Client: The target is a CheW-like domain-containing protein from a Halobacteriovoraceae bacterium, with this sequence: MEIVQEEARQYCGFRVAGEEYAIPVMEVQEVIKPQMVTPIPLAQEEIRGLINLRGQIVTCLSLRKLFNQDDNLDRPYMNIIVKGQDGLFSLVVDEVTDIIDIDKQSIENAPDTINPGLRKYVDSIYKRDQGVVILLNPKKLMELDDIEEVK

The starting design is a 94-residue minibinder: SNLAFLMRLLRGYRDEDYLLEALYPAFKVMANGKVSDEEIERDVERIREAESEDEAYDVAYKILRKYFPDVSDEDIEELAEVIAEQLMEIKRAR

Here is the predicted structure of the unmutated complex.
Amino acid sequence: MEIVQEEARQYCGFRVAGEEYAIPVMEVQEVIKPQMVTPIPLAQEEIRGLINLRGQIVTCLSLRKLFNQDDNLDRPYMNIIVKGQDGLFSLVVDEVTDIIDIDKQSIENAPDTINPGLRKYVDSIYKRDQGVVILLNPKKLMELDDIEEVK
Amino acid sequence: SNLAFLMRLLRGYRDEDYLLEALYPAFKVMANGKVSDEEIERDVERIREAESEDEAYDVAYKILRKYFPDVSDEDIEELAEVIAEQLMEIKRAR
């Protein structure tokens, strides 16, 4: 007979603009160092551009821009590779922190005080001694609104 | 499909020059330094020069096989179709 409580899930922790976030490790294909990014003219600001990962095209999505923060290519970053419905994406983050073991019973609903611009990506939160970790839904991060091209 | 996002972007362009300028970075990133910038530019120009949707499809398909050698025929056909359709729709709207 298995334990009545469900097992802890592993999350990949990362930081964006001073805040800590995580997504399920099961959603992460790999984490890679900065790569040369080829920009796409007139793409949404959140799209840094494209990289070639072992013969596969990957779309680089800036989480700083998605969260309405300043971003530039000169700042250190890491790539978290995730498979989305529309192909492979790199979630561009400031740094990758740790693998976090989170018991499902320790996960709390996102509070009403979460920044409205961030809320649509948030599944839940996890409170620990070092502070709050915001648990994101990677599928929601990759659901980009179409931006009508000017001209 | 791994190309689905690229296809969505291409369908959003309403200007011939901008559509083809989006193809260039996709080809350049997939060339991975093995195709010169001049050859990539010529390949993009060959697509622009097509005079019918059928020609645009045939030209795009051959070029896409060059830059995306590990992608399935089905996905290449779909991307070639998107390129041909969008290019001709833009040209007819002028």

How does it sit?

Consultant: The structures are computed, and every verdict on binding is a prediction from a modeled interface, with nothing measured. On binder helix 1, Phe5 rests against the target's Ile47, Thr59, Phe89 and Leu144, Arg8 forms salt bridges with target Asp86 and Asp146, and nearby Asn2 hydrogen-bonds to the target's Leu88 backbone. The binder's Tyr13, Tyr18 and Pro25 meet the target loop at Pro41 and Leu42. On binder helix 2, Val29 and Met30 cover the target strands around Leu50, Asn52 and Ile57.

Client: What does Arg8Val do?

Consultant: Besides its salt bridges, Arg8 hydrogen-bonds to the target's Leu144 backbone. The calculation disfavors this candidate. Valine only grazes target Ile147, and binder Asn2 loses its hydrogen bond. This acidic patch probably needs a long, positively charged partner.

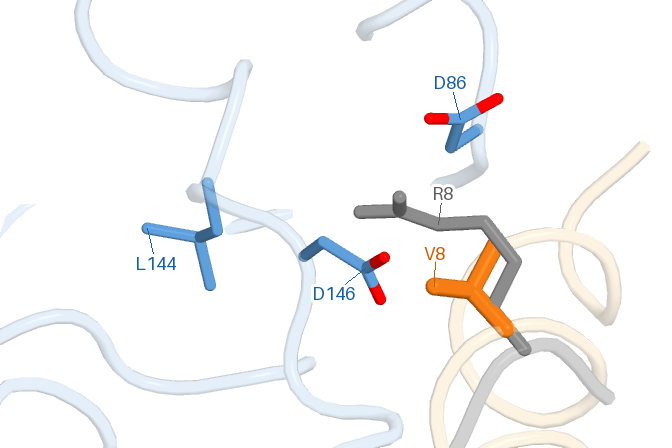
Arg8Val beside target Asp86, Leu144 and Asp146, with the old side chain gray, the new one orange and target residues blue. These views use one predicted model apiece and draw its polar contacts as dashes; some don't hold up in repeat predictions, and the text doesn't count them.

Client: And Tyr13His?

Consultant: Tyr13, in a binder loop, hydrogen-bonds to the target's Pro41 backbone and leans on its Leu42. The calculation has no preference, so tyrosine stays. Histidine gives up both contacts and just brushes target Val150, while binder Pro25 gains target Ile40. The tyrosine's contacts seem replaceable in this setting.

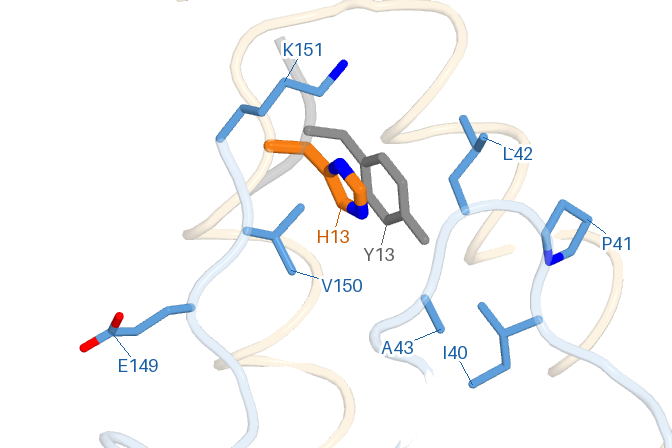
Tyr13His with target Pro41, Leu42 and Val150.

Client: What about Tyr13Glu/Ala26Ser/Phe68Asn?

Consultant: Tyr13 has those same loop contacts. Ala26 on helix 2 lightly touches target Leu50 and Ile57, and loop residue Phe68 skims that Ile57 too. The candidate is strongly disfavored. It has no reliable placement on the target, so new contacts cannot be read. Adding polarity near hydrophobic surface may be costly, but no single edit can be blamed.

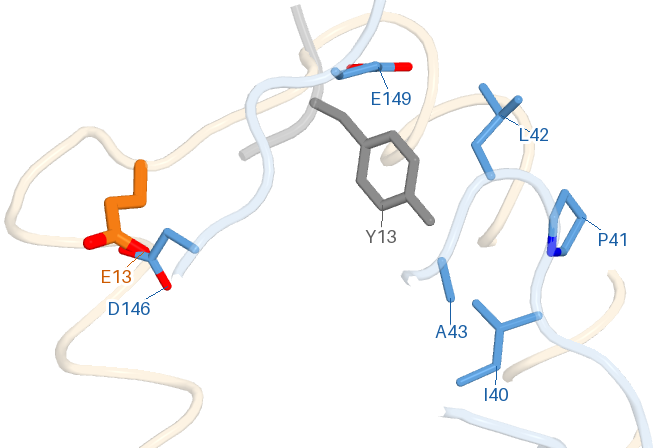
Tyr13Glu, laid onto the earlier design's pose, near target Pro41, Leu42, Asp146 and Glu149.

Client: How does Glu21Asp fare?

Consultant: Glu21 on helix 2 hardly reaches target Pro41. The result is about level, and the edit is not kept. Aspartate sits against Pro41, but a small charged group probably gains little from a proline ring.

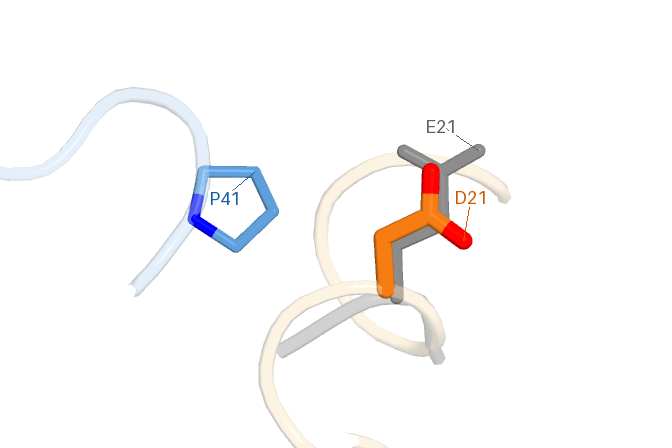
Glu21Asp beside target Pro41.

Client: What happens with Leu9Phe?

Consultant: Leu9 on helix 1 has glancing contact with target Ile40, Gln44 and Ile47. This one is disfavored. Phenylalanine presses against target Ile40, Ala43, Ile47 and Ile147, but binder Asn2 loses its hydrogen bond. The rigid ring may disturb how the helix sits, despite touching more surface.

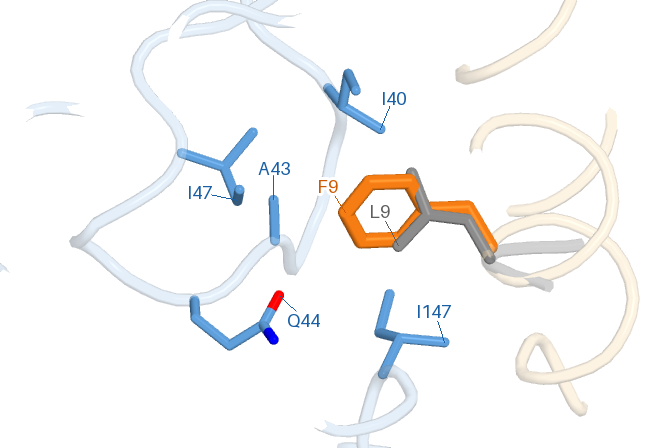
Leu9Phe among target Ile40, Ala43, Ile47 and Ile147.

Client: And Arg14Met?

Consultant: Loop residue Arg14 just reaches target Glu149 and Lys151. The calculation disfavors the edit. Methionine finds no lasting contact, and binder Phe5 trades target Ile47 and Thr59 for Leu50 and Ile57. A positive charge near Glu149 may help position the binder even without close contact.

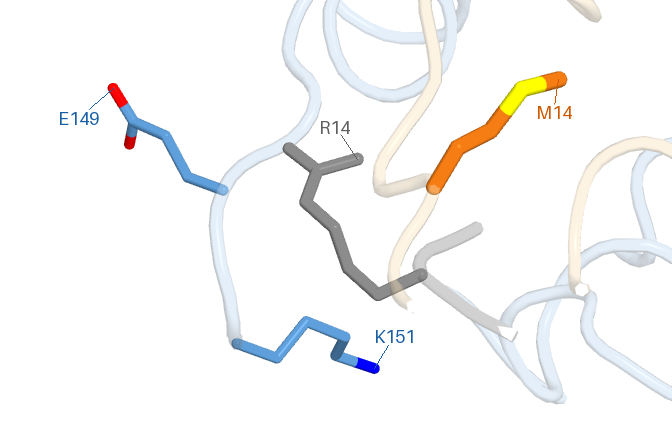
Arg14Met near target Glu149 and Lys151.

Client: What about Arg8Pro?

Consultant: Arg8 holds target Asp86, Asp146 and the Leu144 backbone. Proline is heavily disfavored. It only skims Asp86, the binder shifts, and binder Phe5 loses target Ile47 and Thr59. Like valine it removes the charge, and it also lacks the backbone NH a helix uses, which may explain the larger penalty.

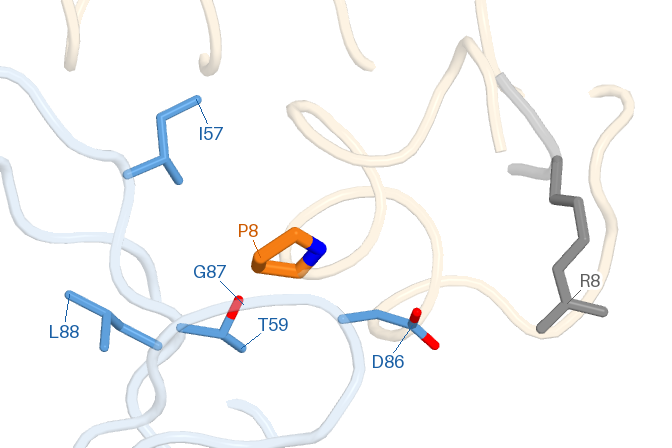
Arg8Pro, with the old binder laid onto the new pose, near target Asp86, Gly87 and Leu88.

Client: How does Leu9Met compare?

Consultant: Leu9 again starts at the edge of target Ile40, Gln44 and Ile47. The candidate is neither favored nor disfavored, so leucine stays. Methionine lies against target Ile40 and Ile147. A flexible chain seems easier to accommodate than phenylalanine, though extra contact brings no gain with either.

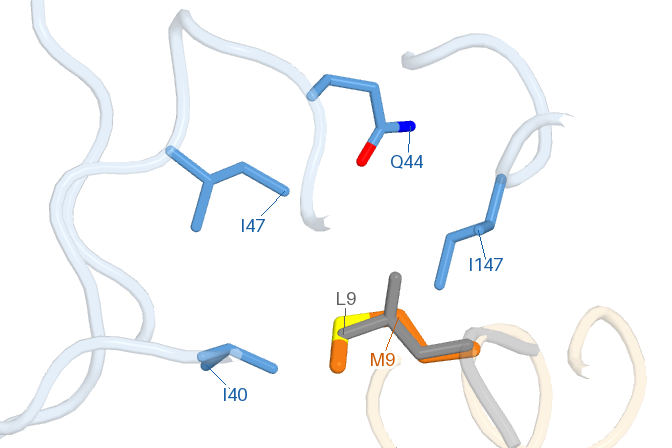
Leu9Met among target Ile40, Gln44, Ile47 and Ile147.

Client: What does Ala4Gly do?

Consultant: Ala4 on helix 1 rests against target Asp86. The calculation favors this candidate, and it becomes the working design. Gly4 makes a backbone-to-backbone hydrogen bond with Asp86, and binder Ser1 gains similar bonds with target Gln85 and Gly87. Removing the methyl group probably lets the backbones approach more closely.

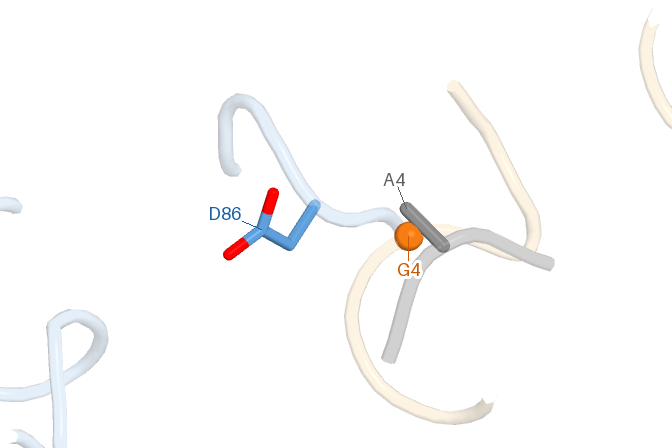
Ala4Gly beside target Asp86.

Client: And Phe5Asn?

Consultant: Phe5 contacts target Ile47, Thr59, Phe89 and Leu144, with a backbone bond to target Asp86. The edit is disfavored. Asparagine keeps that bond, touches target Asp86, Gly87 and Phe89, and hydrogen-bonds to the target's Leu88 backbone, while binder Ser1 loses its bonds. The new polar contact apparently cannot replace the ring's hydrophobic burial.

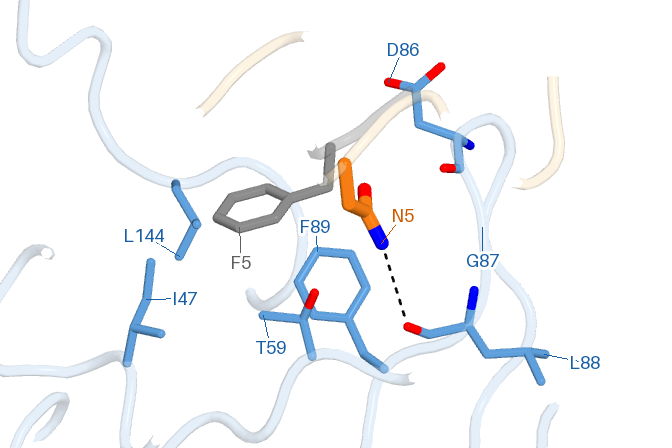
Phe5Asn among target Ile47, Asp86, Leu88, Phe89 and Leu144.

Client: What happens with Val29Arg?

Consultant: Val29 nestles among target Thr38, Leu50, Ile51, Asn52 and Ile57, and its backbone hydrogen-bonds to Asn52. The calculation disfavors arginine by a wide margin. Most contacts remain, but both this position and binder Phe68 lose target Ile57. A long, charged chain likely suits this largely hydrophobic spot poorly.

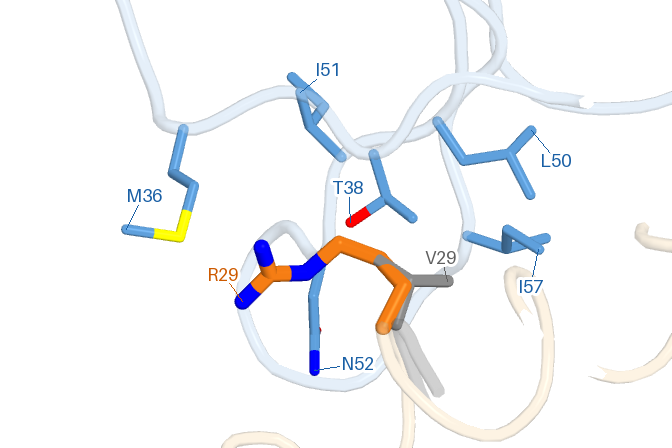
Val29Arg among target Thr38, Leu50, Asn52 and Ile57.

Client: What about Met30Tyr?

Consultant: Met30 lies along target Asn52, Gly55, Gln56 and Ile57. This candidate is strongly disfavored. Tyrosine hydrogen-bonds to the target's Ile51 backbone but leaves Gln56, and binder Val29 loses target Ile57. The stiff ring may spoil its neighbor's fit.

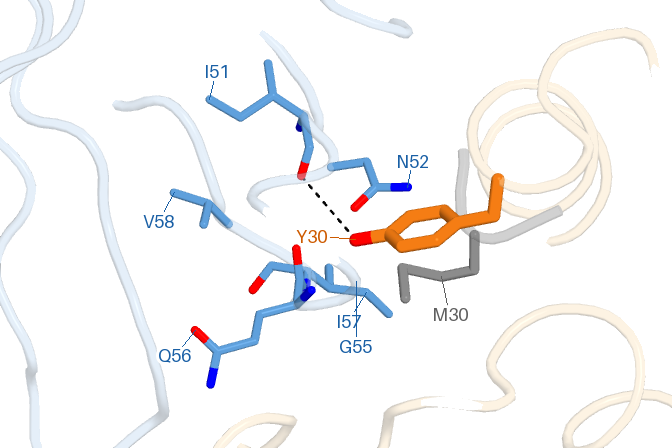
Met30Tyr with target Ile51, Asn52, Gln56 and Ile57.

Client: How does Tyr18Asp fare?

Consultant: Tyr18 on helix 2 leans on target Leu42. The prediction is essentially unchanged, and the working design keeps tyrosine. Aspartate still touches Leu42, so that contact does not seem to require a ring.

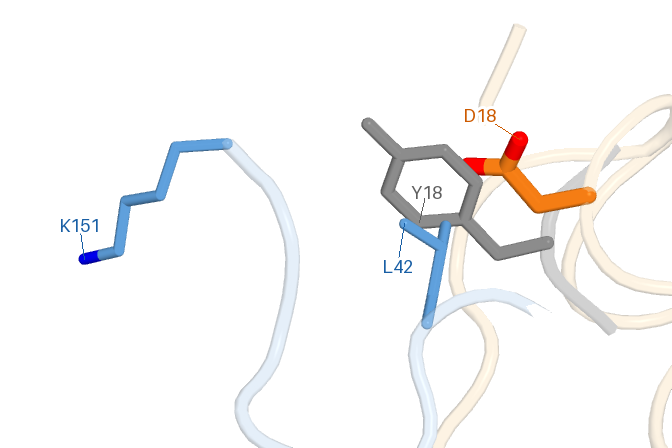
Tyr18Asp near target Leu42 and Lys151.

Client: And Ile63Ser?

Consultant: Ile63 on helix 4 has no consistent contact with the target. It is roughly a tie, so the edit is left behind. Serine makes none either, which probably explains the indifference. Binder Ser1 loses its backbone bonds here and with Tyr18Asp, suggesting they are dispensable.

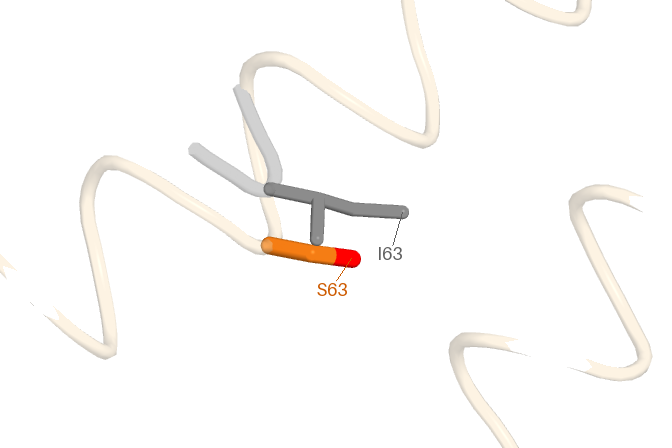
Ile63Ser, with no target residue close enough to draw.

Client: What does Gly12Lys do?

Consultant: Gly12, at the end of helix 1, has no regular target partner. The edit is favored by the calculation and joins Ala4Gly in the working design. Lysine lies against target Ile147 and Glu149, and its backbone bonds to that of target Val150. Binder Tyr13 now touches Val150, while binder Arg14 gains a salt bridge to Glu149 and a backbone bond to Val150. Lysine's length and charge plausibly draw in the target's acidic tail.

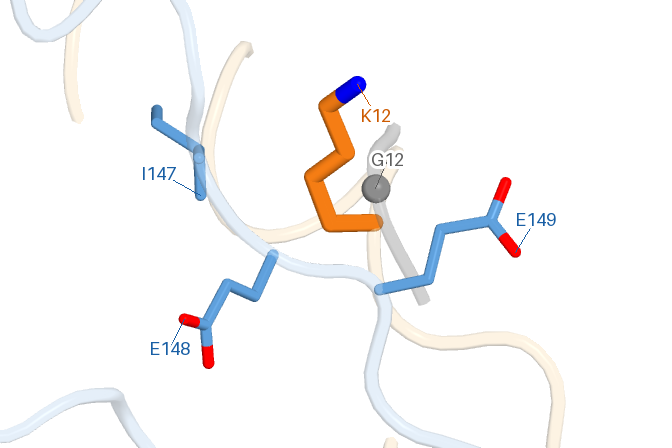
Gly12Lys beside target Ile147, Glu148 and Glu149.

Client: What about Leu19Phe/Lys62Glu/Leu64Val?

Consultant: Leu19 is on helix 2, Lys62 and Leu64 are on helix 4, and none keeps contact with the target. The calculation favors the combination, so all three enter the working design. The new residues also stay off the target, so contacts do not explain the gain, and no edit can be credited alone.

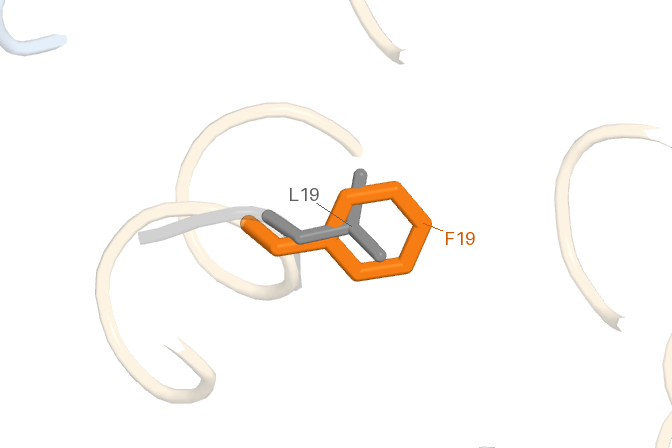
Leu19Phe, with no target residue near enough to show.

Client: And Tyr13Trp?

Consultant: Tyr13 now links the target's Pro41 backbone and Val150. Tryptophan is disfavored. It rests on target Leu42 instead, and binder Lys12 and Arg14 lose their backbone bonds to Val150. The larger ring may unsettle the target's tail; histidine's neutral result comes from a design without those bonds.

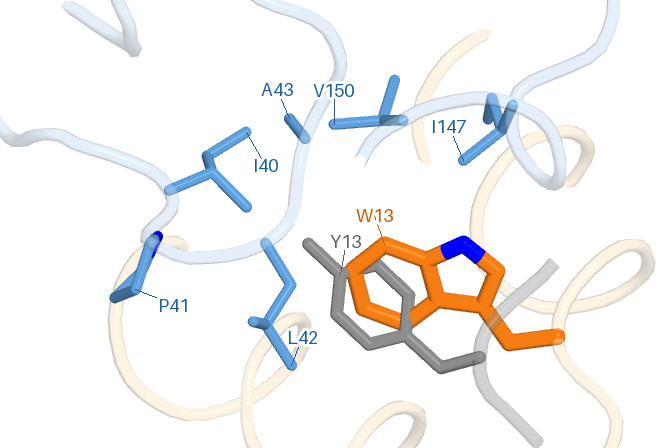
Tyr13Trp among target Pro41, Leu42, Ile147 and Val150.

Client: What happens with Phe5Asp?

Consultant: Phe5 now touches target Ile147 as well as Ile47, Thr59, Phe89 and Leu144. The calculation strongly disfavors the edit. Of those partners aspartate keeps only Phe89, and it sits against the negatively charged target Asp86. Repulsion on top of lost burial probably explains a steeper penalty than asparagine's.

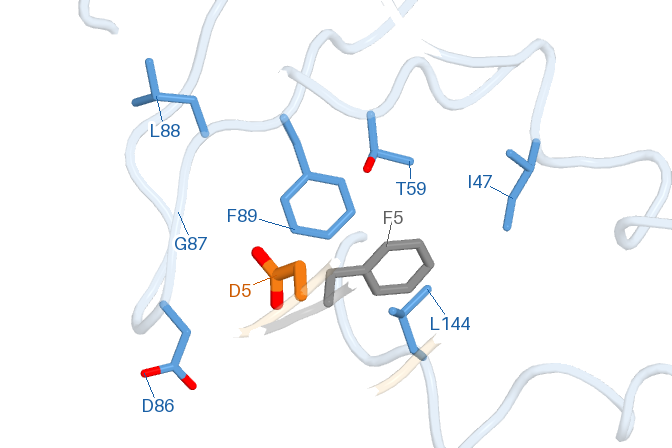
Phe5Asp among target Ile47, Asp86, Phe89 and Leu144.

Client: Which design is best overall?

Consultant: The one carrying Ala4Gly/Gly12Lys/Leu19Phe/Lys62Glu/Leu64Val. It is strongly favored over the start, and its interface is predicted with confidence. Its sequence is: SNLGFLMRLLRKYRDEDYFLEALYPAFKVMANGKVSDEEIERDVERIREAESEDEAYDVAYEIVRKYFPDVSDEDIEELAEVIAEQLMEIKRAR

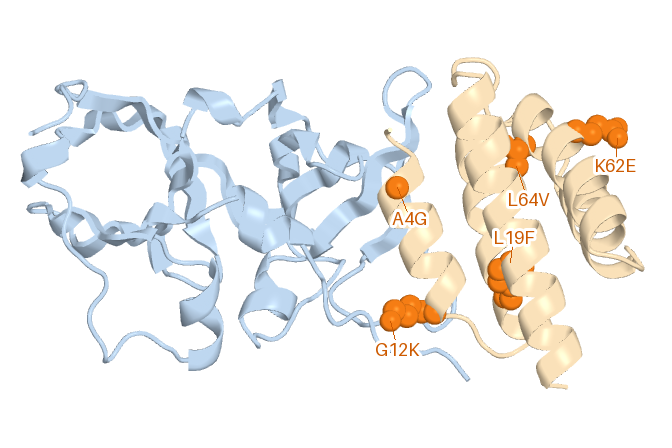
The final complex, with the target pale blue, the binder pale orange and side chains that differ from the start as orange spheres.

Client: So what does this target want from a binder?

Consultant: The predictions favor two hydrophobic anchors on the binder: Phe5 in the patch around target Phe89 and Leu144, and compact Val29 with flexible Met30 around target Ile57. They favor glycine at binder position 4, close to the target's Asp86 backbone, and long, positive side chains at 8, 12 and 14, facing Asp86 and the acidic tail. Tyrosine suits position 13 once that tail is engaged, and leucine or methionine suits position 9. Binder positions 18, 21 and 63 tolerate the edits tried.

The predictions weigh against polar or acidic residues at binder position 5, valine or proline at 8, arginine at 29, and bulkier rings at 9, 13 and 30. An added contact or hydrogen bond is not expected to help if it displaces an anchor.